# Side-chain changes in a minibinder against a Methylobacter YqcC family protein

The starting design is a helical minibinder of 85 residues, modelled against a YqcC family protein from Methylobacter.

Target sequence: MVCDKRQRIAELLFDVEVQLRRLNYWQVTVPSIEALSSGLPFSCDTLTFPQWLQFIFLPKMHNLIECSAPLPTACAITPYAKEYFKRTDAGVQTLLAHLNEIDTLLTDL

Starting design: MSEKSKERLKELFREEREEDKKQFAPTPEDEKMFKKVLKMIDAGELNSKKDVEKAMQESYGALRIQLMNLGKAMKKLEEEKKANQ

The binder sits across two neighbouring regions of the target. Its third and fourth helices meet the stretch from target V28 to S37, while its first two helices and their connecting loop, joined by I65 of the fourth helix, lie against target K60 to P70. All structures and outcomes described here are model predictions, untested by experiment.

Each design is compared with the working design, the best so far, and its changes are carried forward only if it improves on that design.

## T27L

Against the starting design, T27L is predicted to give a far poorer binder. Binder T27 lies in the loop before the second helix and rests on target L64 and C67. Leucine might seem suited to these nonpolar neighbours, but the variant cannot be placed with confidence. Threonine's compact shape or its hydroxyl may support the loop.

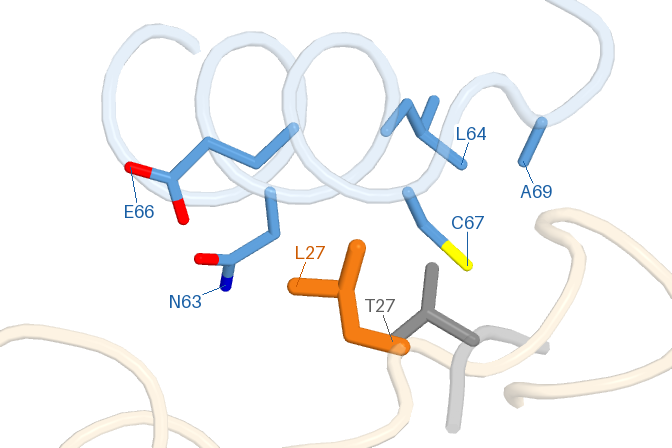
T27L near target L64 and C67, with the old side chain gray, the new one orange and target residues blue. The close-ups each come from a single predicted structure, whose polar contacts are dashed; the text follows the consensus of the predictions, so the two can differ.

## E53N

Introduced into this binder, E53N is a large setback for predicted binding. Binder E53, in the third helix, lies against target I33 and hydrogen-bonds to its backbone, despite the nearby negative charge of target E34. Asparagine removes that repulsion, yet no reliable pose remains, perhaps because the backbone bond needs glutamate's reach and charge.

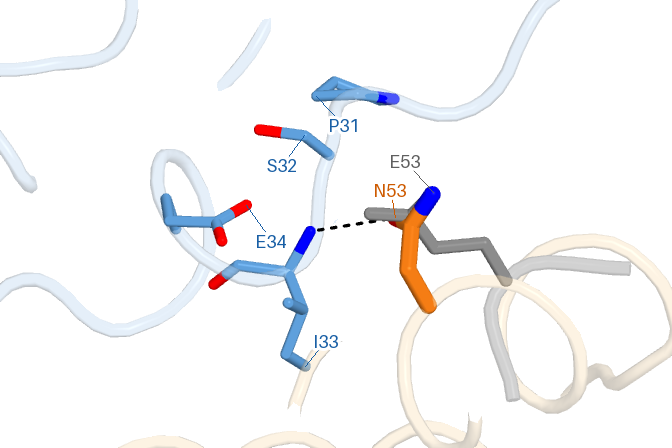
E53N beside target S32, I33 and E34.

## R64Q + G71P

Under R64Q + G71P, the modelled interface becomes much weaker. Both positions lie in the binder's fourth helix, where R64 grazes target V30 and F55, and G71 grazes target I33 and S37. The variant finds no dependable placement. Proline commonly disrupts helices, but its effect cannot be separated from that of the glutamine.

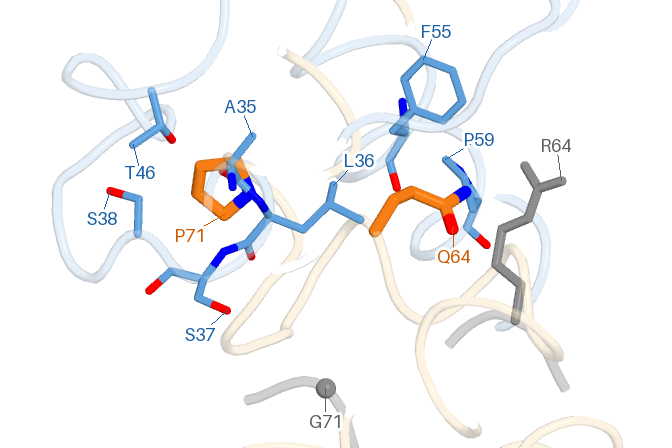
R64Q + G71P laid onto the earlier design's pose, with target L36, S37, F55 and P59.

## M68L

M68L is expected to make the binder less potent than the working design. Methionine and leucine at this fourth-helix position both pack against target L36, so the contacts do not explain the loss. The flexible, unbranched methionine may simply fit more closely.

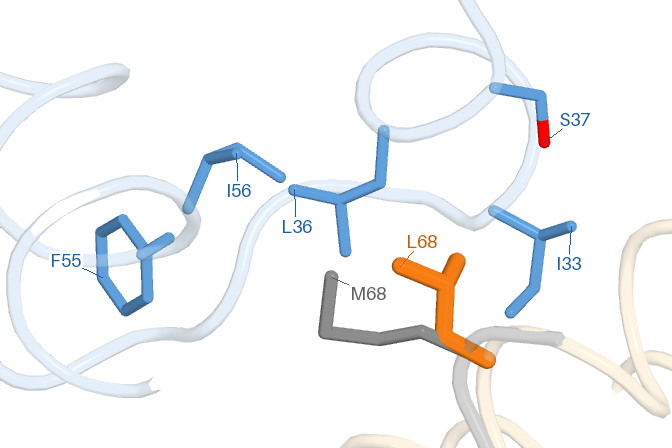
M68L near target L36, F55 and I56.

## Q57Y + M68L

Against the working design, Q57Y + M68L is predicted to leave a much poorer binder. Binder Q57, in the third helix, rests on target V30 and hydrogen-bonds to the backbone of target V28 and V30. The pair has no trustworthy pose. Since M68L alone costs less, replacing the glutamine amide with a bulky ring probably adds to the damage.

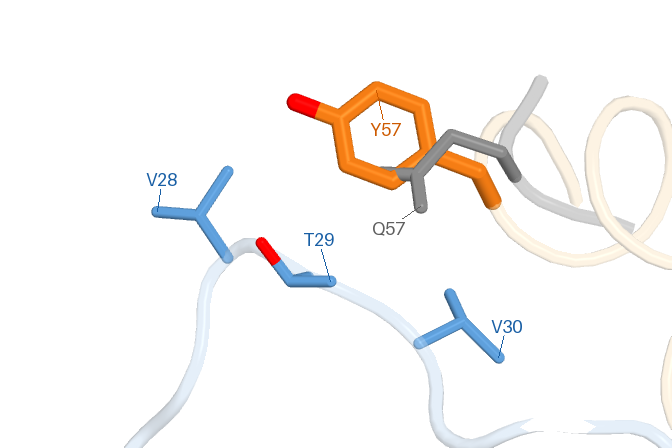
Q57Y beside target V28, T29 and V30.

## F24T

In this binder, F24T is roughly neutral for predicted binding and is not retained. The binder's loop residue F24 covers target K60 and L64, whereas threonine reaches only L64. Elsewhere, binder M68 gains contact with target I56 and binder V52 leaves target I33. An aromatic ring therefore appears dispensable here.

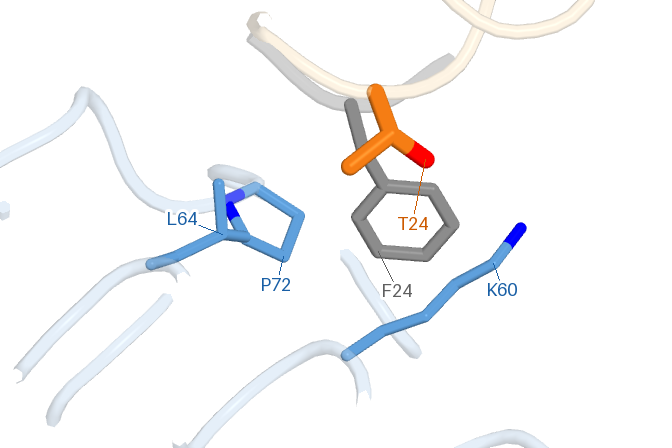
F24T with target K60, L64 and P72.

## D30N + K49N

With D30N + K49N, the computed interface is far weaker. Binder D30, in the second helix, hydrogen-bonds to target N63, while binder K49, in the third, lies on target I33 and forms a salt bridge with target E34. Both charges are removed and the pose becomes uncertain; either change could be responsible.

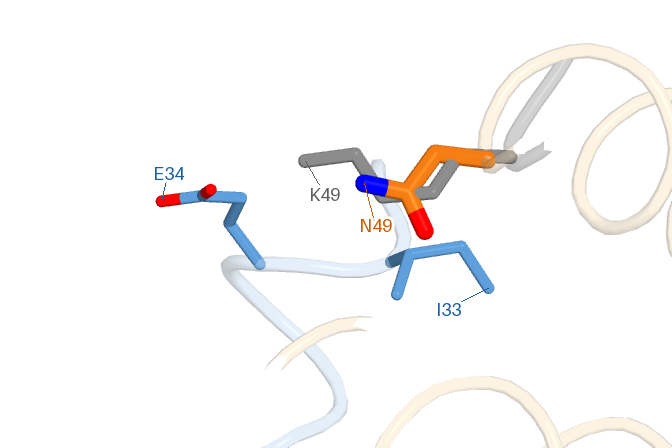
K49N next to target I33 and E34.

## F24K + E29H

F24K + E29H is predicted to render the binder far less potent. Binder F24 lies on target K60 and L64, and binder E29, in the second helix, only brushes target N63 and C67. No convincing complex emerges. A lysine beside target K60 could be repelled, although the histidine may also contribute.

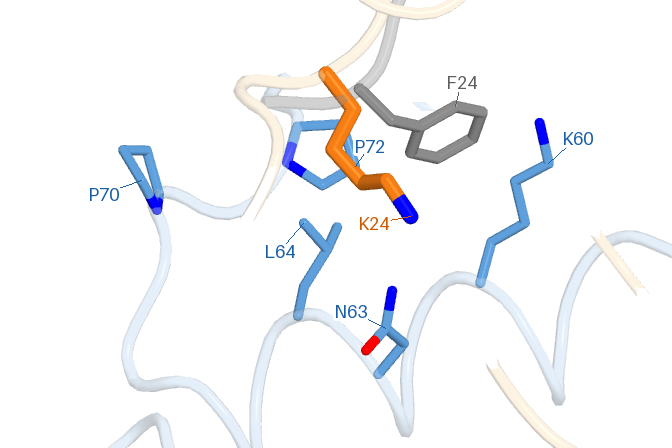
F24K laid onto the earlier design's pose, near target K60 and L64.

## E29Y + M56W

Relative to the working design, E29Y + M56W yields a much poorer binder in the model. Binder E29 is peripheral, whereas binder M56, in the third helix, nestles against target I33 and L36. The variant has no well-defined pose. Tryptophan may crowd this nonpolar patch, but neither change is examined alone.

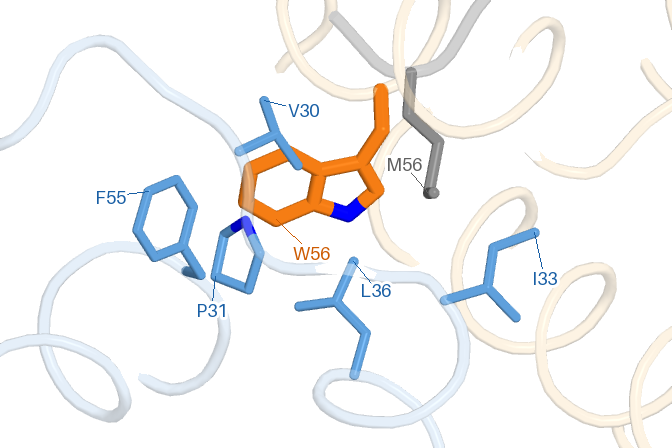
M56W among target V30, I33, L36 and F55.

## Q57W + R64M

Introduced together, Q57W + R64M is a major setback for computed binding. The binder gives up the Q57 amide that bonds to the backbone of target V28 and V30, along with an arginine that scarcely reaches target V30 and F55. Placement is again unreliable. The resemblance to Q57Y + M68L suggests that large rings suit position 57 poorly, without isolating that effect.

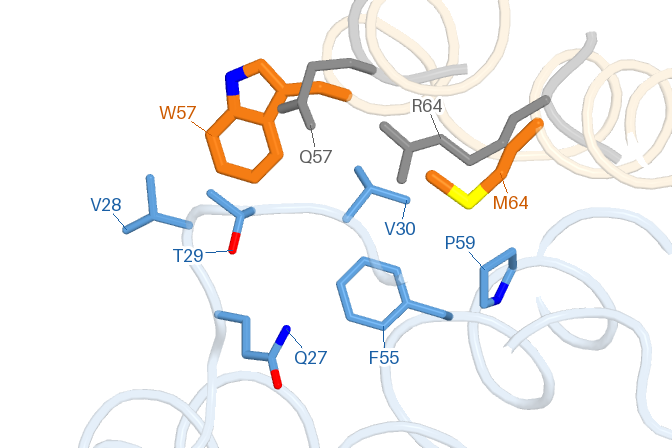
Q57W + R64M with target V28, V30, F55 and P59.

## K81E

Under K81E, the interface is predicted to become stronger, and this variant becomes the working design. Neither lysine nor glutamate at this position, late in the binder's fourth helix, touches the target consistently. Contacts therefore offer no explanation, though an indirect effect on the helix or on overall charge is possible.

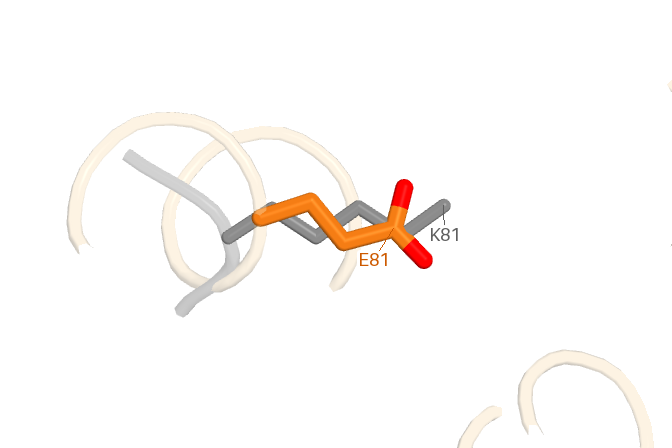
K81E, with no target residue close enough to be drawn.

## F24Y

F24Y is expected to make the binder more potent, and it joins K81E in the working design. In this background, both phenylalanine and tyrosine pack on target K60, and no hydrogen bond appears for the added hydroxyl. Binder E78 no longer lies close to target E34, so reduced repulsion between these acids may contribute.

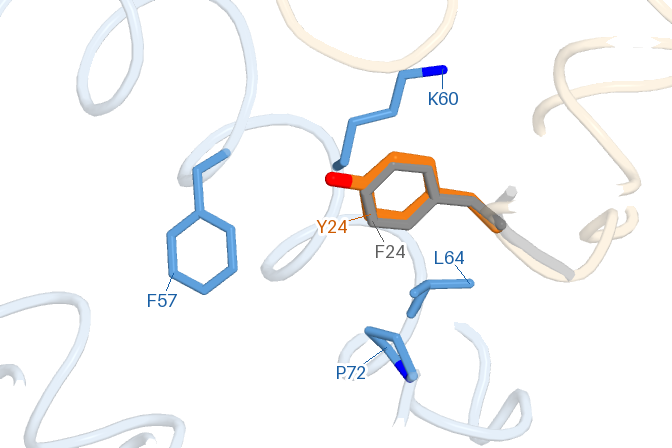
F24Y near target F57, K60 and L64.

## G71S

Against the working design, G71S is predicted to leave a far poorer binder. Binder G71 makes only glancing contact with target I33, yet serine leaves the complex without a secure pose. Together with the earlier proline-containing variant, this suggests that the fourth helix passes too close to the target here to accommodate a side chain.

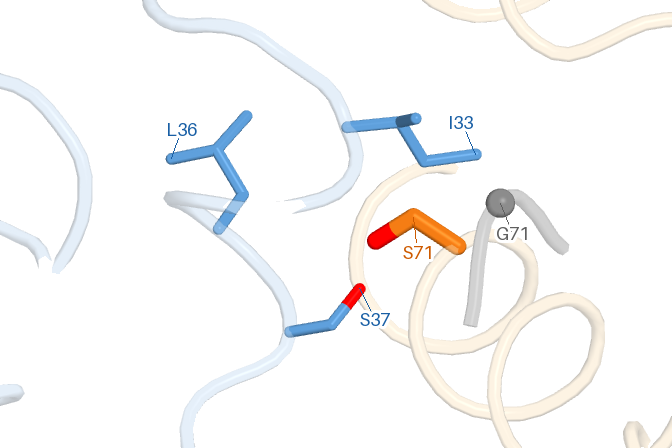
G71S facing target I33, L36 and S37.

## K49N

Introduced alone, K49N is a large setback for predicted binding, and the binder cannot be positioned reliably. The short, neutral asparagine is unlikely to replace either lysine's packing on target I33 or its salt bridge with target E34. This change could account for the earlier D30N + K49N result, leaving the importance of binder D30 unresolved.

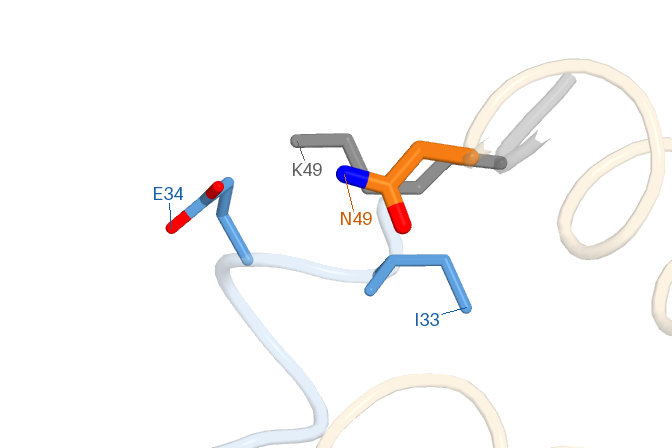
K49N alongside target I33 and E34.

## Y24F + R64Y

With Y24F + R64Y, the modelled interface becomes stronger, and the pair is carried forward. The restored binder F24 covers target L64 as well as K60. Where arginine merely skimmed target V30 and F55, binder Y64 packs on target F55 and P59 and hydrogen-bonds to the F55 backbone.

Binder E53 and K75 gain contacts with target S32 and E34, respectively, while binder T27 leaves target N63, binder P28 leaves target C67, and binder E78 again approaches target E34. The new working design differs from the lower-ranked K81E design only by R64Y, which points to that tyrosine as the useful change.

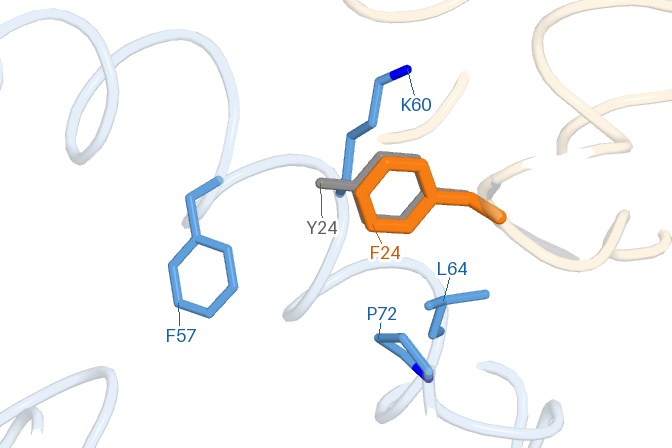
Y24F with target F57, K60, L64 and P72.

## I65M

I65M is predicted to render the binder much less potent. In the fourth helix, binder I65 packs on target K60 and N63; methionine shifts to P59 and K60. Binder T27 also loses target L64, binder M68 loses target L36, and binder Q57 loses its bond to the target V28 backbone. The branched isoleucine may help seat the whole binder.

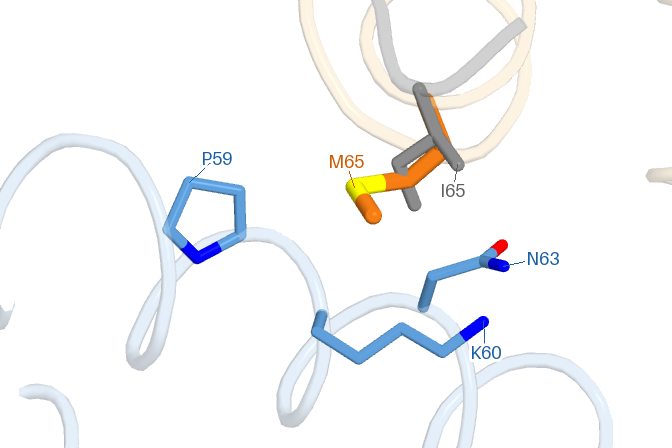
I65M beside target P59, K60 and N63.

## Y64L

Compared with the working design, Y64L leaves a far poorer binder in the model. Leucine touches target V30 and F55 but gives up the packing on target P59 and the hydrogen bond to the F55 backbone. Other contacts rearrange, with binder M56 leaving target L36. Nonpolar bulk alone seems unable to replace tyrosine's ring and hydroxyl.

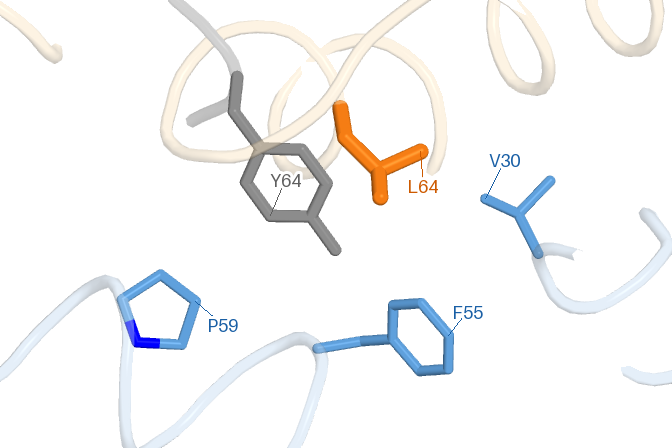
Y64L near target V30, F55 and P59.

## E53I

In this binder, E53I is a severe setback for predicted binding. Isoleucine keeps the packing on target S32 and I33 and removes the repulsion from target E34, but cannot hydrogen-bond to the I33 backbone. Binder Q57 also loses its bond to target V28, and binder E29 leaves target C67. As with E53N, glutamate's backbone bond appears to outweigh its awkward charge.

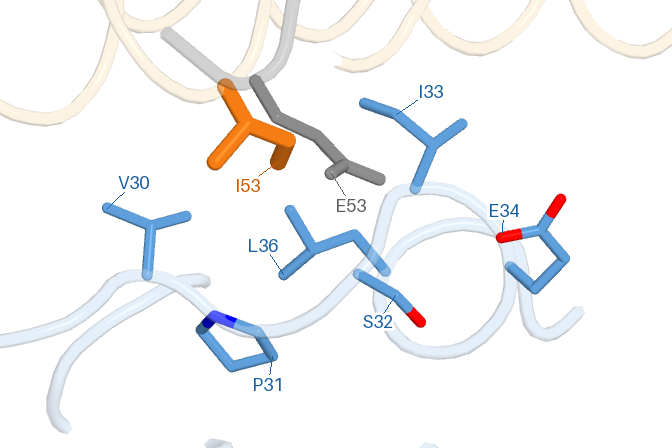
E53I against target S32, I33 and E34.

## R17Y + D20E

Under R17Y + D20E, both in the binder's first helix, the computed interface becomes weaker. Position 17 has no persistent target contact with either residue, and E20 preserves the salt bridge with target K60. Binder I65 gains target P59, but binder T27, E29 and Y64 lose their packing on target L64, C67 and F55, respectively. The longer acid may shift the binder, although the two changes cannot be separated.

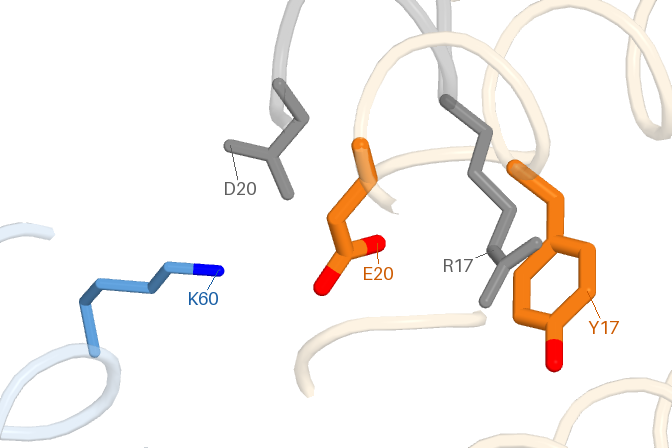
R17Y + D20E, shown with target K60.

## The resulting design

The best design overall carries R64Y + K81E, with phenylalanine restored at position 24. It is predicted to bind far better than the starting design, and its interface is modelled with confidence.

Final design: MSEKSKERLKELFREEREEDKKQFAPTPEDEKMFKKVLKMIDAGELNSKKDVEKAMQESYGALYIQLMNLGKAMKKLEEEEKANQ

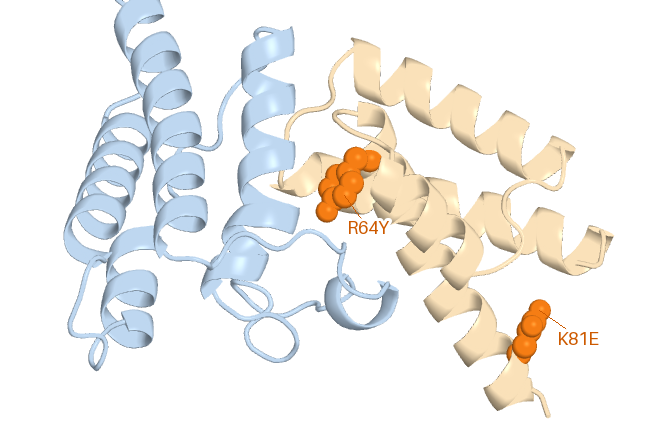
The final complex, with the target pale blue, the binder pale orange and side chains that differ from the start as orange spheres.

## What the target asks of a binder

Along target V28 to S37, the predictions favor long polar side chains: binder K49 pairing with target E34, and binder E53 and Q57 bonding to the target backbone. Flexible methionines at binder positions 56 and 68 cover target L36, with glycine at 71 apparently allowing a close approach.

In the other region, they favor tyrosine at binder position 64 against target F55 and P59, isoleucine at 65 against target K60 and N63, and threonine at 27 against target L64 and C67. Binder D20 and D30 supply polar partners for target K60 and N63, though neither is examined alone. Position 24 accepts phenylalanine, tyrosine or threonine, and glutamate is favored at 81 without any steady contact.

The predictions argue against shortening K49, sacrificing backbone hydrogen bonds for nonpolar packing, or adding a side chain at 71. Less certainly, because the evidence comes from paired changes, they also discourage large rings at 56 and 57 and a positive charge at 24, beside target K60.